Scientist: How does a small protein hold a surface that combines an exposed strand edge, a greasy helix face and scattered charges? The target is dynein light chain from Cyprinoidei.

Target sequence: MARSSIVIHNAVMSDEMQREALQCALLAVNMYQNASGIATYIAKEFDRKYQRTWHCVVGNTFSSYVQHTSNSYMFFSVSDKNILLFKTG

Starting minibinder: MNTIEFEIDIDELFRARSRSEFADWRRRNRDRVERNYSGADRKKLLRIVDSFAAMKERLAERQ

Colleague: The structures and binding effects here are all predictions, with none measured. The binder's strand pairs with the backbone of target Ser4, Ile6 and Ile8, while its first and third helices cover target Leu22, Leu26 and Leu27. Each round edits the best design so far, the parent.

Scientist: If the Ile4Tyr variant were made, would it lose grip on the target?

Colleague: Yes, its predicted grip would loosen. In the parent's strand, Ile4 makes a backbone hydrogen bond with target Ile8. The variant has no reliable bound arrangement. Tyrosine offers the same backbone groups, so its larger side chain may be the difficulty. The parent stays.

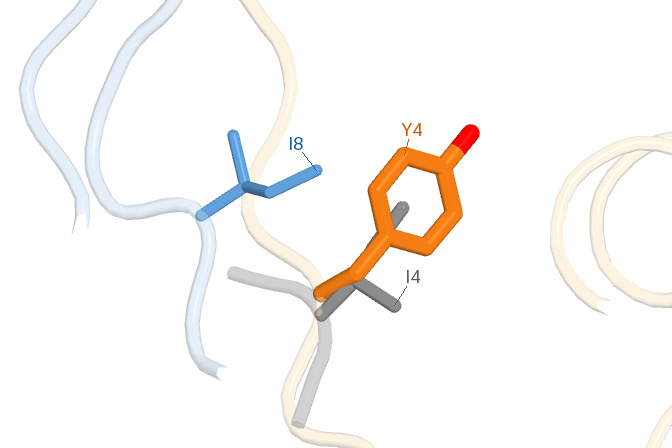
Ile4Tyr beside target Ile8, with the old side chain gray, the new one orange and target residues blue. These views use one predicted model apiece and draw its polar contacts as dashes; the discussion ignores those that don't recur across predictions.

Scientist: I'd like to know whether Asp9Lys + Met55Leu is expected to keep, gain or lose binding.

Colleague: It is expected to lose a great deal. Binder loop residue Asp9 forms a salt bridge with target Arg3, and Met55, in the binder's third helix, rests against target Gln23 and Leu27. The variant cannot be placed with confidence. Lysine plausibly repels that arginine, but neither edit is isolated, and both are dropped.

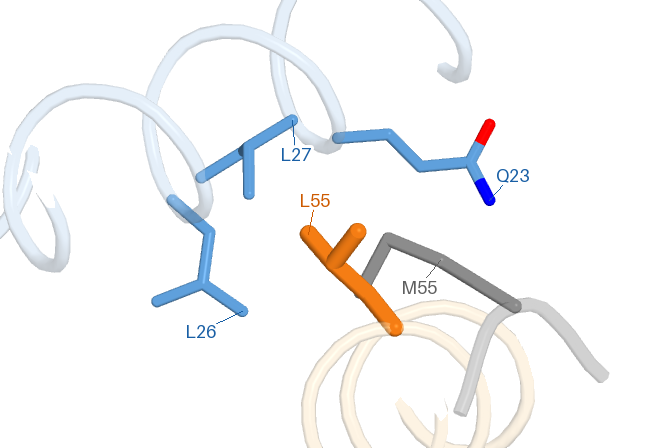
Met55Leu with target Gln23, Leu26 and Leu27.

Scientist: True or false: Arg58Glu binds less tightly than the parent does.

Colleague: True, it is modelled to bind less tightly, so the arginine stays. Binder Arg58, on the third helix, only grazes target Gln23, and the variant's position is uncertain. So faint a contact does not explain the loss.

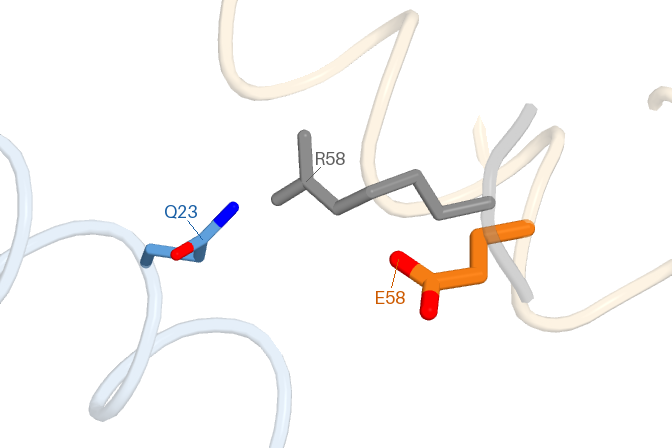
Arg58Glu with target Gln23.

Scientist: Does Arg15Ile reduce the binder's affinity?

Colleague: No, predicted affinity increases. This swaps a charged side chain for a hydrophobic one in the binder's first helix, yet neither keeps a lasting contact with the target, so the gain is unexplained. Arg15Ile becomes part of the parent.

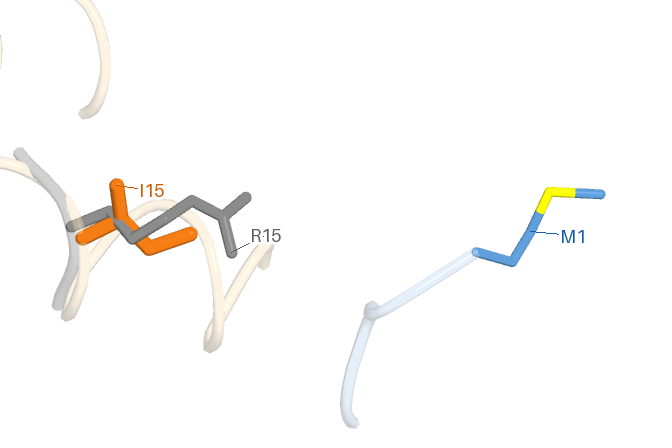
Arg15Ile with target Met1.

Scientist: Does Glu5Arg + Met55Val bind more tightly than the parent does?

Colleague: Yes, more tightly in the prediction, and both edits carry forward. On the binder's strand, Arg5 lies against target Val7 as the glutamate did. Binder Val55 retains methionine's contacts with target Gln23 and Leu27 and adds Leu26. Binder Arg58 and Leu59 now meet target Leu27, and binder Arg32 meets target Arg3, though binder Ile8 leaves target Leu26. Compact valine may let the third helix settle closer, but the credit cannot be divided between the edits.

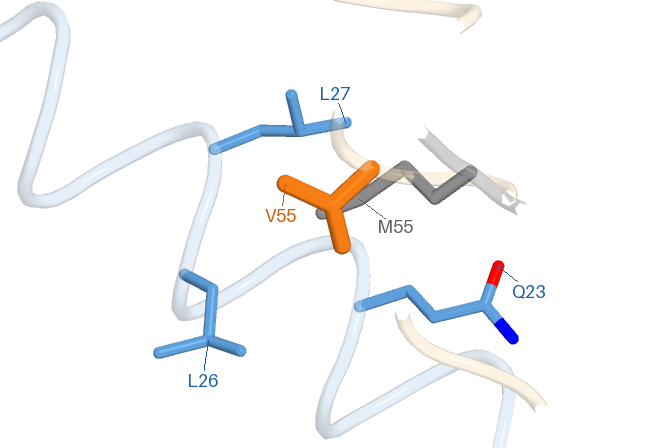
Met55Val with target Gln23, Leu26 and Leu27.

Scientist: Does Arg47Glu + Phe52Leu + Arg62Ala improve complementarity at the interface?

Colleague: No, computed binding worsens sharply. All three sit on the binder's third helix. Glu47 turns a glancing contact with target Arg19 into a salt bridge, but lies near the like charge of target Asp15. Leu52 keeps target Leu22, Gln23 and Leu26 while losing Ile6, and Ala62 gives up faint contacts with target Met31 and Tyr41. Among other shifts, binder Ile8 loses its backbone hydrogen bond to target Ser4. The new salt bridge apparently cannot offset the combined damage, and the parent stands.

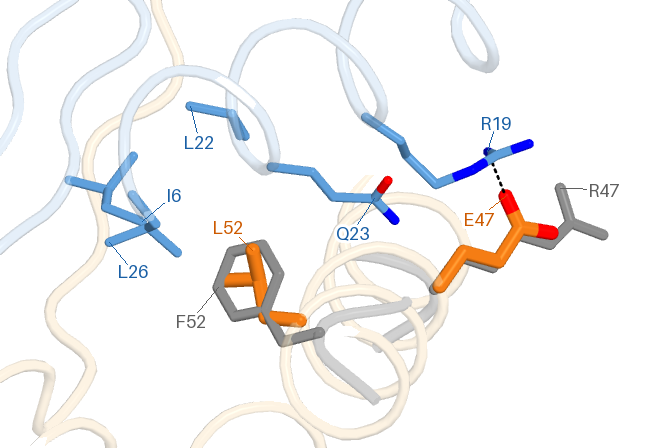
Phe52Leu and Arg47Glu with target Ile6, Arg19, Leu22, Gln23 and Leu26.

Scientist: If Ala54Pro were made, would it lose grip?

Colleague: Yes, its predicted grip would loosen greatly. Binder Ala54 only brushes target Gln23, yet the variant finds no dependable docking position. Proline lacks the backbone hydrogen that a helix needs, so it probably distorts the third helix. Alanine stays.

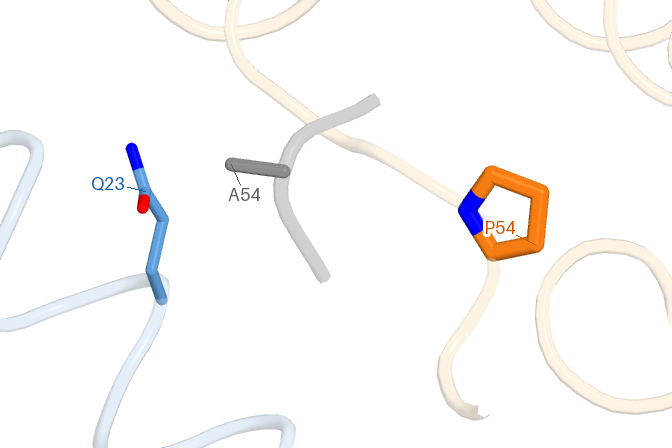
Ala54Pro laid onto the parent's pose, with target Gln23.

Scientist: Is Glu7Arg expected to keep, gain or lose binding?

Colleague: A large loss is expected, so it is set aside. Glu7, on the binder's strand, lightly touches target Arg3, Ser4 and Ser5, whereas arginine settles against Ser5. Binder Thr3 gains a hydrogen bond to the backbone of target His9, but binder Phe52 loses target Leu22. A positive charge near target Arg3 may be unwelcome and shift how the binder sits.

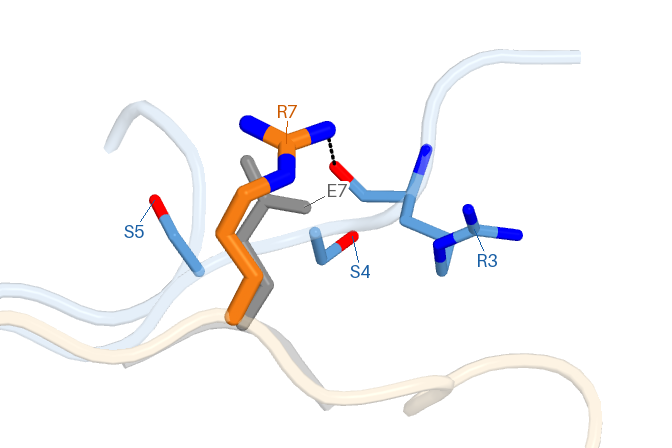
Glu7Arg with target Arg3, Ser4 and Ser5.

Scientist: True or false: Leu59Phe binds less tightly than the parent does.

Colleague: True, far less tightly by prediction. Leu59, late in the binder's third helix, fits against target Leu27 and Asn30. With phenylalanine no convincing complex emerges, which suggests that a rigid ring is too bulky here despite being hydrophobic. The parent keeps leucine.

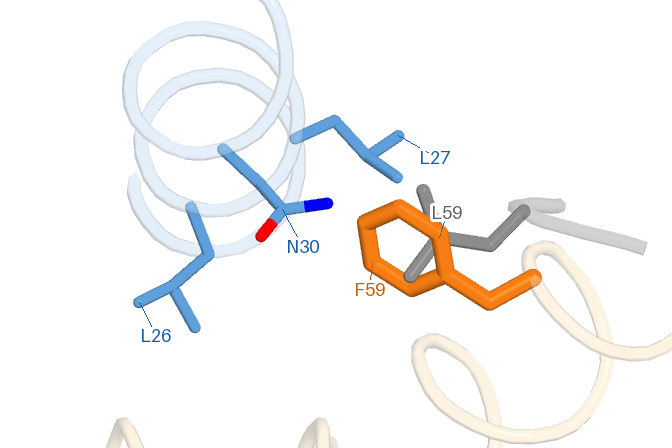
Leu59Phe with target Leu26, Leu27 and Asn30.

Scientist: Does Asp9Thr + Lys44Tyr reduce affinity?

Colleague: Yes, predicted affinity falls steeply, and neither edit is kept. Binder Asp9 pairs with target Arg3, while Lys44, on the binder's third helix, forms a salt bridge with target Asp15 and a hydrogen bond with target Gln18. The variant has no trustworthy placement. Removing two charge pairs is a plausible cause, though their separate costs are unknown.

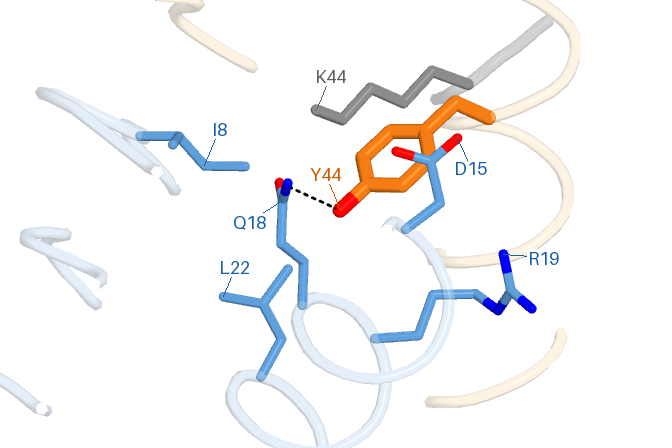
Lys44Tyr with target Ile8, Asp15, Gln18, Arg19 and Leu22.

Scientist: Does Arg5Lys + Glu12Asp + Arg47Pro bind more tightly than the parent does?

Colleague: No, it is computed to bind less tightly. Binder Lys5 preserves the contact with target Val7. In the binder's first helix, the shorter Asp12 loses a marginal touch on target Met1. Binder Pro47 leans on target Arg19, which the arginine only skimmed, and binder Arg32 comes away from target Arg3. Proline may strain the third helix, but any of the three could contribute. The parent is unchanged.

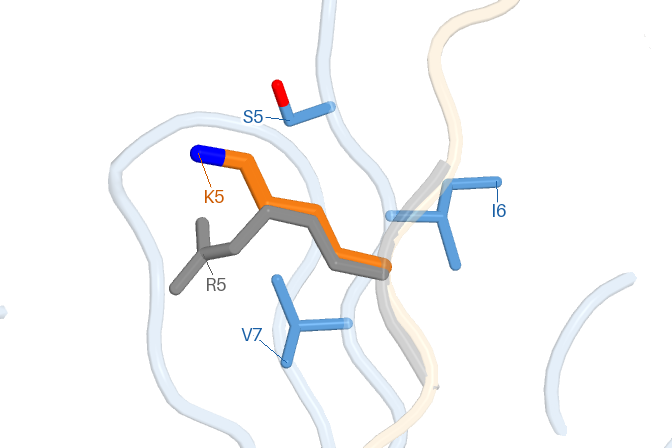
Arg5Lys with target Ser5, Ile6 and Val7.

Scientist: Does Phe14Arg improve complementarity?

Colleague: No, modelled binding becomes much worse, and the edit is dropped. Phe14, in the binder's first helix, covers target Leu26 and Asn30. Arginine hydrogen-bonds to Asn30 but abandons Leu26. Binder Val55 also loses target Leu26, binder Phe52 loses target Leu22, and binder Arg32 loses target Arg3. One polar bond seems poor compensation for uncovering a hydrophobic patch.

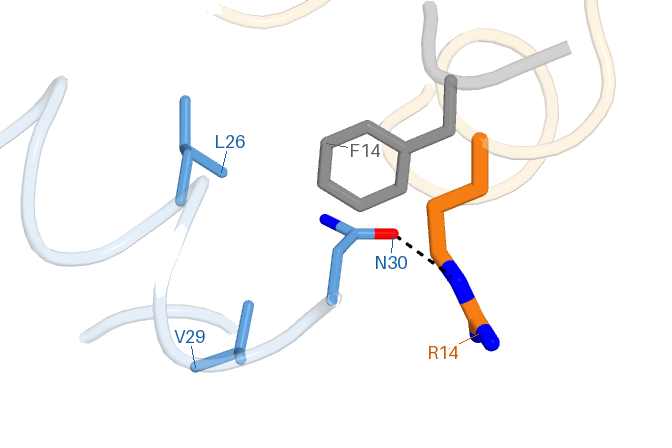
Phe14Arg with target Leu26, Val29 and Asn30.

Scientist: Would a Phe6Ala variant lose grip on the target?

Colleague: Yes, its predicted grip would loosen severely. Phe6, midway along the binder's strand, both hydrogen-bonds to the backbone of target Ile6 and nestles against that residue. Alanine could still make the backbone bond, yet no clear binding mode remains. The ring probably supports the interface, the binder's own fold or both, and it stays.

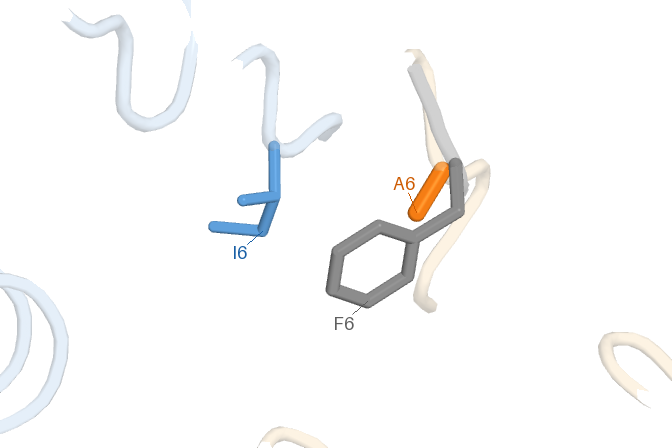
Phe6Ala with target Ile6.

Scientist: Should I expect Ala54Leu + Arg58Phe to keep, gain or lose binding?

Colleague: Expect it to lose heavily. In this parent, Ala54 is at the fringe of the interface, and Arg58 lies against target Leu27, near positive target Arg48 and Lys49. Phenylalanine would remove that repulsion, but the variant cannot be positioned reliably. One or both bulky hydrophobic replacements may fit poorly, and neither goes forward.

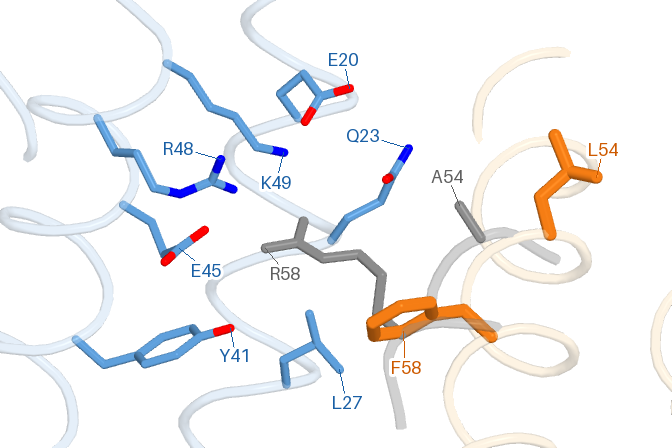
Ala54Leu + Arg58Phe laid onto the parent's pose, with target residues including Gln23, Leu27, Tyr41, Arg48 and Lys49.

Scientist: True or false: Phe6Tyr binds less tightly than the parent does.

Colleague: True, much less tightly in the prediction. The edit adds only a hydroxyl to the ring beside target Ile6, yet the bound arrangement becomes uncertain. There may be no room or hydrogen-bond partner for it. Together with the alanine result, this suggests a need for both the bulk and the nonpolar tip of phenylalanine, which the parent retains.

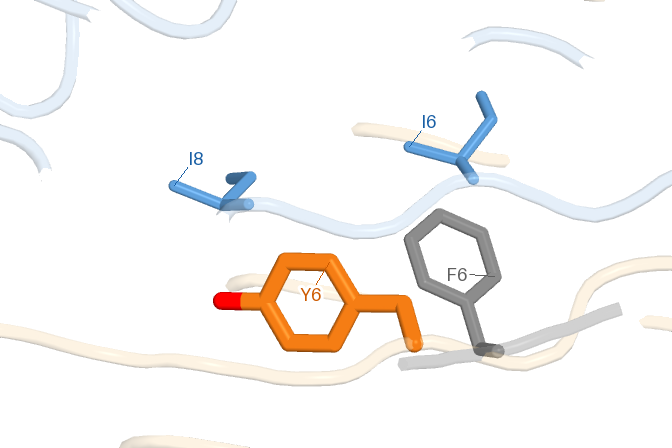
Phe6Tyr with target Ile6 and Ile8.

Scientist: Does Ile10Leu reduce affinity?

Colleague: No, computed affinity rises, making this the new parent. Leu10, in the binder's first helix, touches target Ser4 and Leu26 just as isoleucine did, and binder Glu7 now rests against target Arg3. Moving the side chain's branch point may ease the fit or favor the helix, though the contacts say little.

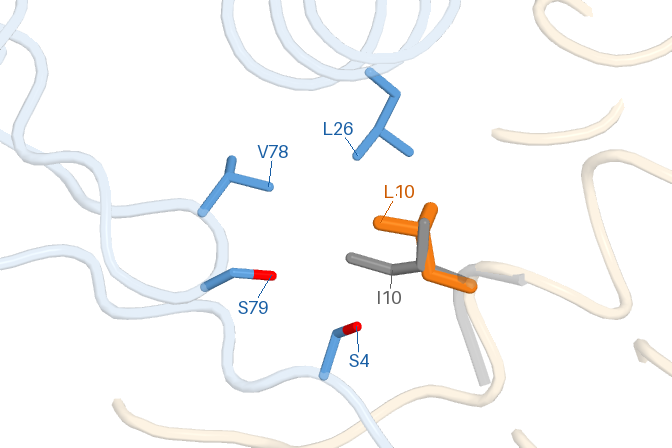
Ile10Leu with target Ser4, Leu26, Val78 and Ser79.

Scientist: Does Phe14Tyr bind more tightly than the parent does?

Colleague: No, it is predicted to bind far less tightly. In this parent, Phe14 contacts target Leu26, Val29 and Asn30, and the variant has no well-defined place on the target. The added hydroxyl seems hard to accommodate in this particular sequence, so the parent stands.

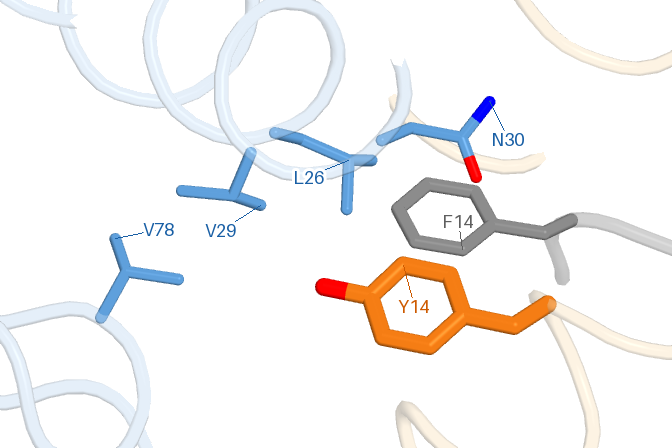
Phe14Tyr with target Leu26, Val29, Asn30 and Val78.

Scientist: Does Asn2Pro + Ile4Leu + Phe14Tyr improve complementarity?

Colleague: Yes, predicted binding improves, and all three are kept. In the binder's opening loop, Pro2 gives up asparagine's faint touch on target Ile8, while binder Leu4 preserves the backbone hydrogen bond to that residue. Binder Tyr14 loses target Val29, keeps Leu26 and Asn30, and adds a hydrogen bond to the Leu26 backbone. Since Phe14Tyr alone fares so badly, its effect evidently depends on one or both companions. They might adjust the binder's seating so that the hydroxyl finds a partner, but the contacts do not show how.

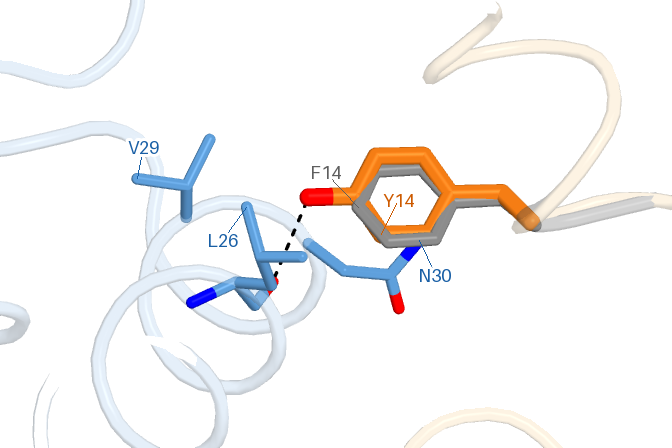
Phe14Tyr with target Leu26, Val29 and Asn30.

Scientist: Which design comes out best overall?

Colleague: That one, with far better predicted binding than the start and a confidently modelled interface. It carries Asn2Pro + Ile4Leu + Glu5Arg + Ile10Leu + Phe14Tyr + Arg15Ile + Met55Val.

Its sequence: MPTLRFEIDLDELYIARSRSEFADWRRRNRDRVERNYSGADRKKLLRIVDSFAAVKERLAERQ

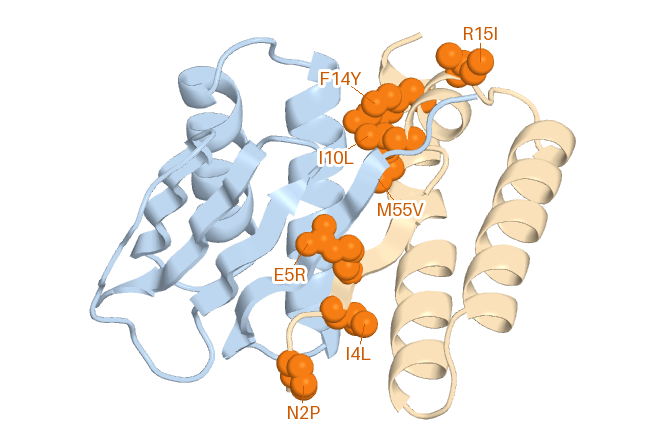
The whole final complex, with the target pale blue, the binder pale orange and side chains that differ from the start as orange spheres.

Scientist: So what does this target want from a binder?

Colleague: The predictions favor a strand whose positions 4, 6 and 8 pair with the backbone of target Ile8, Ile6 and Ser4, with an aliphatic side chain at 4 and phenylalanine at 6. Beside it, they favor closely fitted cover for target Leu22, Leu26 and Leu27, supplied by binder Leu10, Ile48, Phe52, Val55, Leu59 and an aromatic ring at 14. Tyrosine suits that position only alongside the edits near the binder's amino terminus.

Around the rim, the favored designs keep binder Glu7 and Asp9 by target Arg3, and binder Lys44 by target Asp15, although the evidence for Asp9 and Lys44, as for Phe52 and Val55, comes from combined edits. The predictions argue against proline within the third helix, added positive charge facing target Arg3, glutamate at binder position 58, a bulky ring at 59, and trading hydrophobic cover for a single polar bond.